The target is a DUF4844 domain-containing protein from Duganella.

Target sequence: MNYDPLVEVIDAPIEIDESTVTKLHILKMVEKFGSLPGENTAEEKQRLSTVLNDLLGRLIDGVQANPSKLWVLAEFQRSLCLVENEDTEGREHFGAELESIMDVLRIESSDGLLAAYLGGI

Starting minibinder sequence: QESAEDFSIEELKALALELMEELYEEYGVDIDILEDLYEKLETPGELMMFIYLLFRIKRIMRRLRRRQ

Folding the sequences together gives this model.
Amino acid sequence: MNYDPLVEVIDAPIEIDESTVTKLHILKMVEKFGSLPGENTAEEKQRLSTVLNDLLGRLIDGVQANPSKLWVLAEFQRSLCLVENEDTEGREHFGAELESIMDVLRIESSDGLLAAYLGGI
Amino acid sequence: QESAEDFSIEELKALALELMEELYEEYGVDIDILEDLYEKLETPGELMMFIYLLFRIKRIMRRLRRRQ
Repeated sequence: MNYDPLVEVIDAPIEIDESTVTKLHILKMVEKFGSLPGENTAEEKQRLSTVLNDLLGRLIDGVQANPSKLWVLAEFQRSLCLVENEDTEGREHFGAELESIMDVLRIESSDGLLAAYLGGI
Repeated sequence: QESAEDFSIEELKALALELMEELYEEYGVDIDILEDLYEKLETPGELMMFIYLLFRIKRIMRRLRRRQ
């Protein structure tokens, strides 16, 4: 499959200030995925947390130098590839955390990127 | 482990107040219960978890607005 959903993203500048980076750090430090349903939730929580926290680390390290919607969503895509095989609830909860990051960065839409990997959320 | 980001209680309180004001002004959320919780928070860890709760509420409100 040669389709890359990132090609549909319309780039735009994003405004980054000190509170933006502080909010990203808080998102990285807090416990996440604690309400996942089902069996073996501790293992799934650990996998999803690792992927999300690696993404947040990359955003914290790079967003001030790259204040661009396209740059951010390209970093999202790297993480989305790692969770596309998780079950429906795991993908939905991961998508919810990505939407919180979008809100922190004031990105209104992923232009279909999240839906392409997570199934319409 | 994340010692590189030392957040003072004052910084976290200011951020929490900012987020509650945004919920009220942008989405019309009744924040009385959130203010009651806020006033009981004493540690940086409690404040960070409260801020994360505010992020989750804001996400829900954004989703509801998009459905309209």

Every structure and every effect on binding described here is a computational prediction, not a measurement.

## Variant 1: p.Glu5Pro and p.Arg62Lys

The starting design is the first reference, meaning the best design so far. Its loop residue Glu5 has no stable target contact, while Arg62 in helix 3 forms a salt bridge with target Asp103 and a hydrogen bond to the backbone of target Glu108. With p.Glu5Pro and p.Arg62Lys, predicted affinity is higher, and both are carried forward.

Pro5 rests against target His25, and Lys62 keeps the salt bridge but not the hydrogen bond. Proline may steady the loop, though neither substitution can be credited alone.

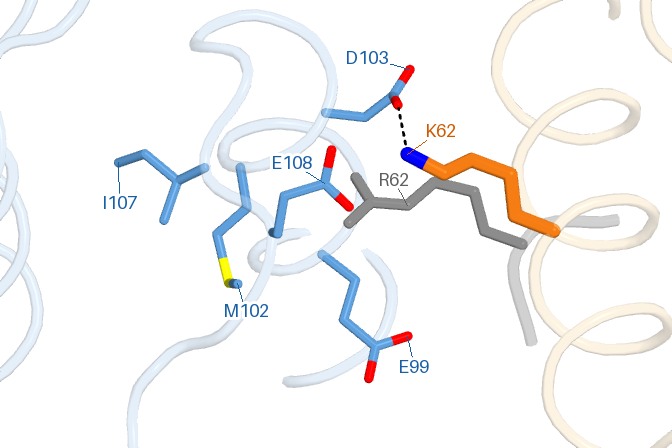
The p.Arg62Lys site, with the old side chain gray, the new one orange, and target residues including Asp103 and Glu108 blue. Each close-up shows one of several predicted models, with close polar atoms joined by dashes; the text follows the consensus of the predictions, so the two can differ.

## Variant 2: p.Pro5Gly

This substitution removes the ring that lies against target His25. The modeled complex suggests that it loosens binding, so Pro5 stays. Gly5 only grazes target His25 and Met29, probably offering too little surface and too much flexibility.

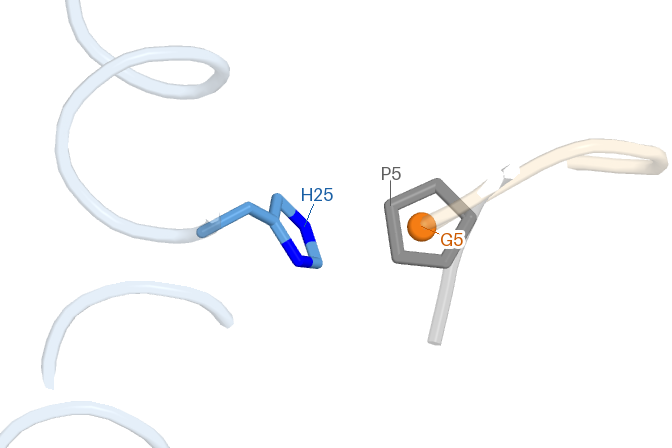
The p.Pro5Gly site beside target His25.

## Variant 3: p.Tyr52Trp and p.Arg59Gln

In binder helix 3, Tyr52 contacts target Leu27, Val30 and Glu97, hydrogen bonding to the last, and Arg59 forms a salt bridge with target Glu99. With both replaced, the target is predicted to be engaged far worse than by the reference, and the pair is dropped.

The binder cannot be placed reliably, so its new contacts are unknown. Tryptophan may be too bulky for the tyrosine site, but its effect cannot be separated from that of Gln59.

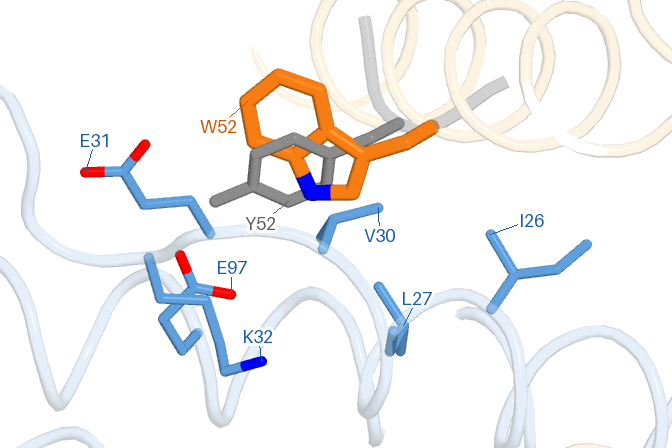
The p.Tyr52Trp site with target Leu27, Val30 and Glu97.

## Variant 4: p.Ala4Val and p.Phe7Met

In the binder's opening loop, Ala4 touches target Met29, and Phe7 lies against target Thr22 and His25. For this variant, computed affinity falls, and the reference stands.

Val4 only brushes target His25 and Met29, while Met7 contacts target Thr22, Ile26 and Met29. A flexible chain may be a poor replacement for an aromatic ring beside His25, though valine could also be responsible.

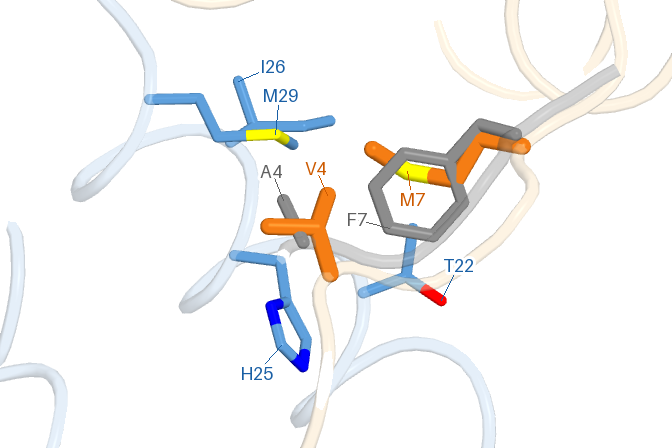
The p.Phe7Met and p.Ala4Val sites with target Thr22, His25, Ile26 and Met29.

## Variant 5: p.Pro5Glu and p.Ile51Leu

Binder Pro5 contacts target His25, and Ile51 in helix 3 contacts target Ile26. The variant's predicted affinity is lower than the reference's, so neither substitution is kept.

Leu51 still meets Ile26, but Glu5 finds no lasting partner. Binder Glu11 gains a hydrogen bond to target Thr22, while binder Leu15 and Phe55 lose target Lys23 and Val104, respectively. Losing proline plausibly contributes, as with glycine.

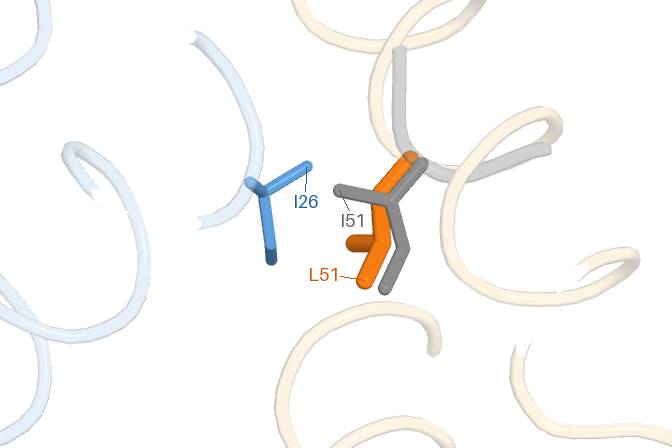
The p.Ile51Leu site beside target Ile26.

## Variant 6: p.Lys58Leu and p.Arg59Phe

Binder Lys58 lightly touches target Asp103, and Arg59 pairs with target Glu99. The modeled complex suggests that replacing both greatly loosens binding, and the reference is retained.

Leu58 has no stable contact, Phe59 meets Glu99 without a salt bridge, and binder Phe55 loses target Val104. Trading two positive charges for sizable hydrophobic groups probably suits this acidic patch poorly.

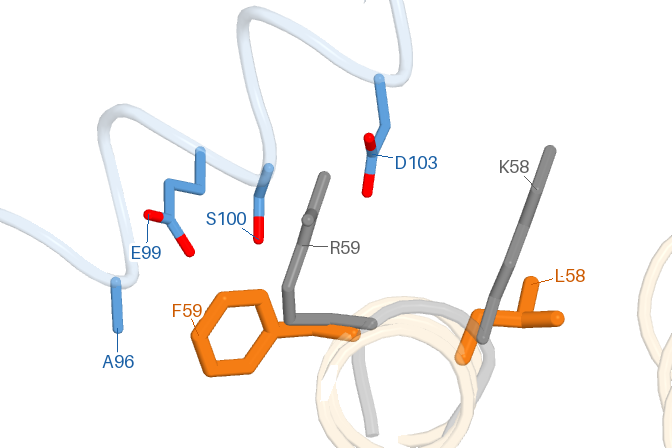
The p.Arg59Phe and p.Lys58Leu sites with target Ala96, Glu99, Ser100 and Asp103.

## Variant 7: p.Met48Leu

Met48, in binder helix 3, spans target Ile26 and Met29. With leucine in place, predicted engagement is far worse, so methionine stays.

The shorter, branched Leu48 reaches only Ile26, and binder Phe55 loses target Val104. Leucine's shape may fit poorly, but these contacts alone do not explain so large a drop.

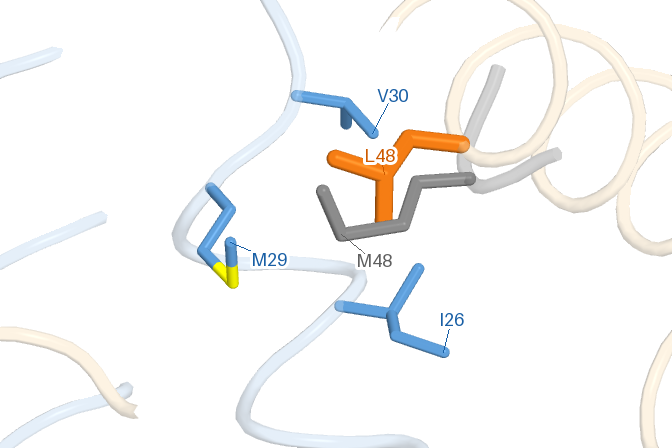
The p.Met48Leu site with target Ile26, Met29 and Val30.

## Variant 8: p.Phe55Ile

Phe55, in binder helix 3, lies against target Lys23, Leu27 and Val104. For p.Phe55Ile, computed affinity rises, making this the new reference.

Ile55 keeps Lys23 and Val104 and exchanges Leu27 for target Ser100. A smaller hydrophobic side chain may let the helix settle more comfortably against the target.

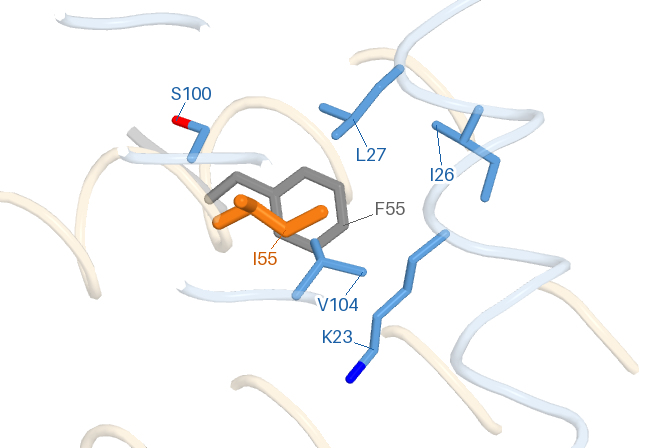
The p.Phe55Ile site with target Lys23, Leu27, Ser100 and Val104.

## Variant 9: p.Tyr52Phe

This substitution removes only the hydroxyl through which binder Tyr52 hydrogen bonds to target Glu97. Predicted affinity is far lower than the reference's, and tyrosine is retained.

Phe52 still contacts target Leu27 and Val30 but loses Glu97 entirely. The hydrogen bond therefore appears to supply something that ring packing cannot.

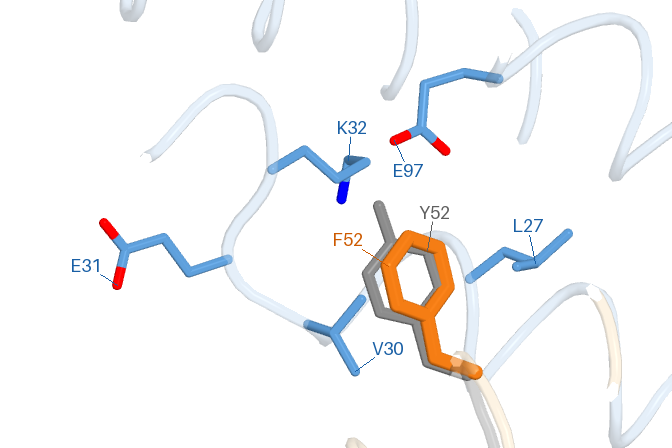
The p.Tyr52Phe site with target Leu27, Val30 and Glu97.

## Variant 10: p.Arg56Ala and p.Arg59Val

In binder helix 3, Arg56 skims target Ser100, while Arg59 contacts target Ala96 and forms a salt bridge with target Glu99. The modeled complex suggests that the pair tightens binding, and both substitutions join the reference.

Ala56 still skims Ser100, Val59 sits against Glu99 and Ser100, and binder Ile55 loses target Lys23 and Val104. The salt bridge at position 59 is evidently dispensable here. Compact side chains may cost less to immobilize than arginines, though their individual shares are unknown.

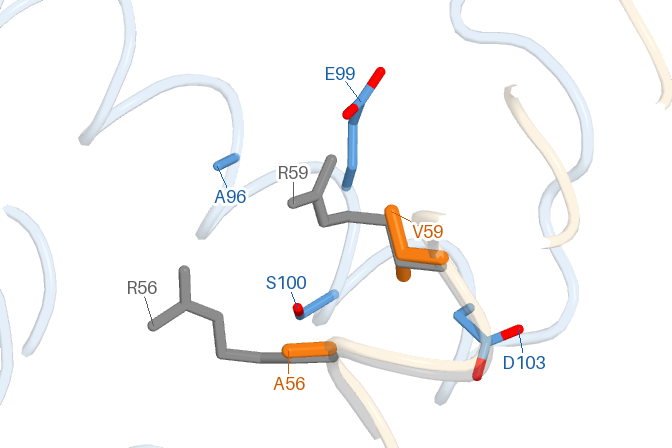
The p.Arg59Val and p.Arg56Ala sites with target Ala96, Glu99, Ser100 and Asp103.

## Variant 11: p.Ile33Asp and p.Met48Glu

Ile33, in binder helix 2, has no stable target contact, while Met48 touches target Ile26 and Met29. With both made acidic, the target is predicted to be engaged about as well as by the reference, which stays.

Asp33 remains out of contact, Glu48 meets only Ile26, and binder Ile55 regains target Lys23 and Val104. Since Glu48 and Leu48 both lose Met29, that contact does not explain their different outcomes.

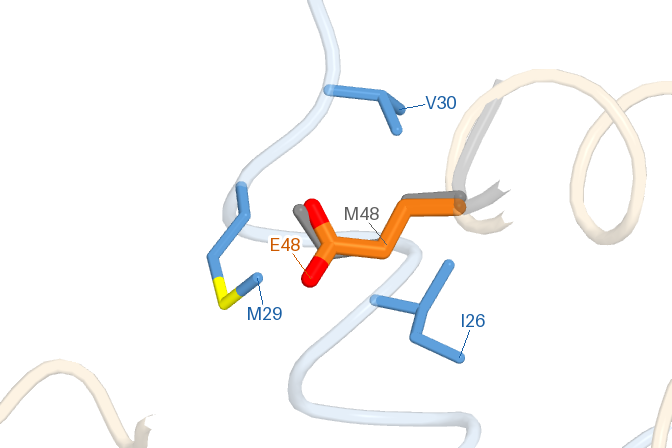
The p.Met48Glu site with target Ile26, Met29 and Val30.

## Variant 12: p.Leu12Asn

Leu12, in binder helix 1, makes only glancing contact with target Ile26. For p.Leu12Asn, computed affinity falls, so leucine stays.

Asn12 brushes target Thr22 and Ile26, and binder Phe7 gains target Met29. These contacts do not account for the loss. Leucine may instead support the binder's own hydrophobic packing beneath the interface.

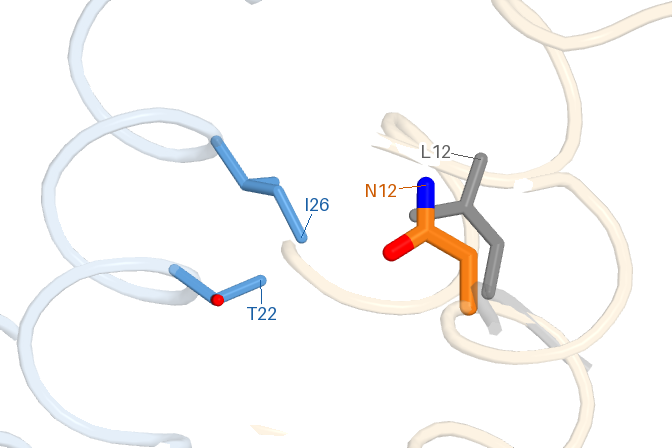
The p.Leu12Asn site with target Thr22 and Ile26.

## Variant 13: p.Leu12Asp and p.Ala56Thr

Binder Leu12 and Ala56 lightly touch target Ile26 and Ser100, respectively. The variant's predicted affinity is far lower than the reference's, and it is set aside.

Asp12 grazes target Thr22 and Ile26, Thr56 grazes Ser100, and binder Ile55 regains target Lys23 and Val104. Partly burying a charge at position 12 could cost more than burying asparagine, although Thr56 may contribute.

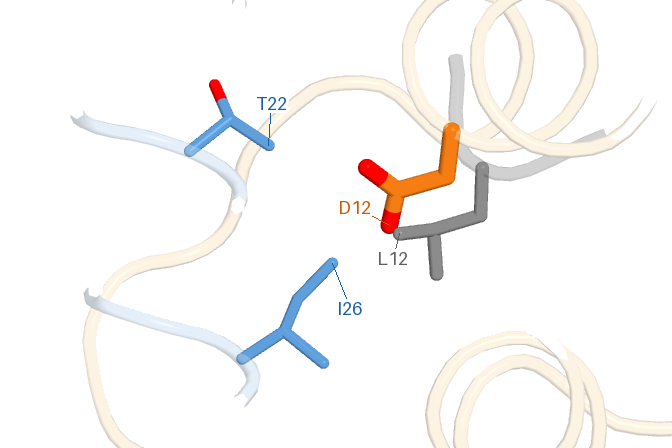
The p.Leu12Asp site with target Thr22 and Ile26.

## Variant 14: p.Leu41Ala

Leu41 sits in a binder loop without lasting target contact. The modeled complex suggests that p.Leu41Ala leaves binding essentially unchanged, and it is not adopted. Ala41 also has no target partner, which probably explains the tolerance, although binder Ile55 regains target Val104.

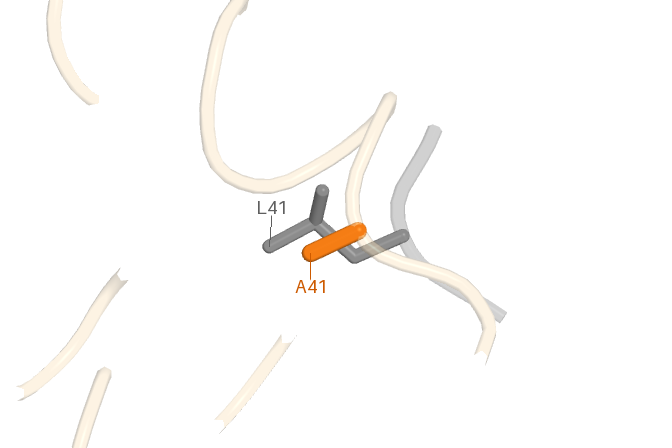
The p.Leu41Ala site, with no target residue near enough to draw.

## Variant 15: p.Ile55Phe and p.Lys58Tyr

Binder Ile55 contacts target Ser100, and Lys58 forms a salt bridge with target Asp103. With both aromatics in place, predicted engagement is worse, and the reference holds.

Phe55 returns to target Lys23, Leu27 and Val104, while Tyr58 hardly reaches Asp103. Binder Phe7 and Leu12 gain packing against target Met29 and Ile26, respectively. The result fits the earlier preference for isoleucine, and the lost salt bridge may add to the cost.

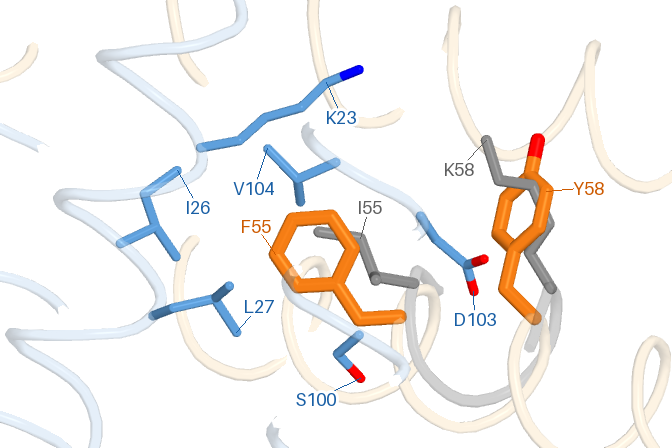
The p.Ile55Phe and p.Lys58Tyr sites with target Lys23, Leu27, Ser100, Asp103 and Val104.

## Variant 16: p.Pro5Arg and p.Ile51Phe

Binder Pro5 rests on target His25, and Ile51 on target Ile26. For this variant, computed affinity stays about level, and the reference is kept.

Arg5 forms a salt bridge with target Glu18 and a hydrogen bond to target Thr22, while Phe51 meets target Lys23 and Ile26. Binder Phe7 and Leu12 again gain Met29 and Ile26, but binder Leu15 loses target Lys23 and Tyr52 loses target Leu27. The gains and losses may cancel.

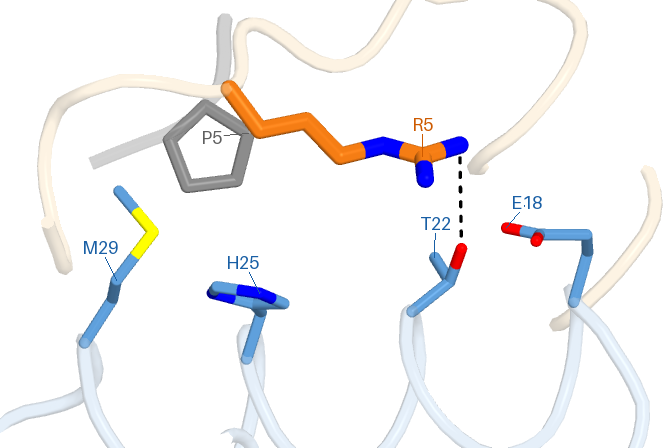
The p.Pro5Arg site with target Glu18, Thr22, His25 and Met29.

## The resulting design

The best design overall is variant 10, carrying p.Glu5Pro, p.Phe55Ile, p.Arg56Ala, p.Arg59Val and p.Arg62Lys. It is predicted to bind far better than the starting design, with a confidently modeled interface.

Final sequence: QESAPDFSIEELKALALELMEELYEEYGVDIDILEDLYEKLETPGELMMFIYLLIAIKVIMKRLRRRQ

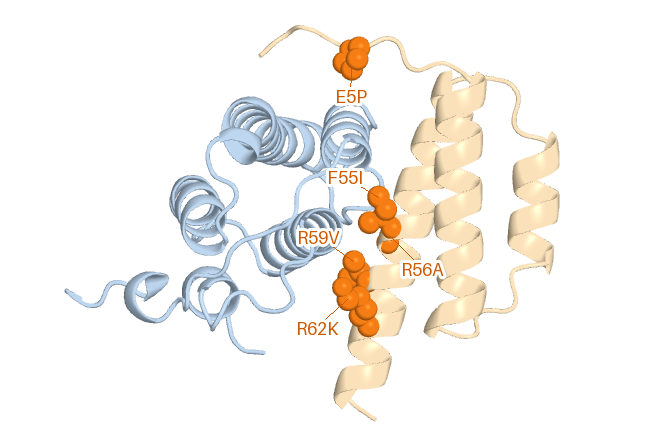
The whole final complex, with the target pale blue, the binder pale orange, and side chains that differ from the start as orange spheres.

## What the predictions favor

The predictions favor a binder whose helix 3 combines hydrophobic packing around target Ile26, Leu27 and Val30 with polar contacts to the neighboring acidic helix. The clearest preferences are tyrosine at binder position 52, bonded to target Glu97, and isoleucine over phenylalanine at 55. At 48, methionine does far better than leucine, though glutamate is tolerated alongside p.Ile33Asp.

Along the acidic helix, the favored design pairs binder Lys58 and Lys62 with target Asp103, and binder Arg63 with target Glu99. Positive charge is not needed everywhere, since compact Ala56 and Val59 together outperform two arginines. In the binder's opening loop, Pro5 and aromatic Phe7 are favored against target His25, and helix 1 does best with hydrophobic Leu12.

The predictions argue against glycine at binder position 5, asparagine or aspartate at 12, leucine at 48 and removal of the Tyr52 hydroxyl. Replacing Lys58 with leucine or tyrosine also looks risky, though that evidence comes only from paired substitutions.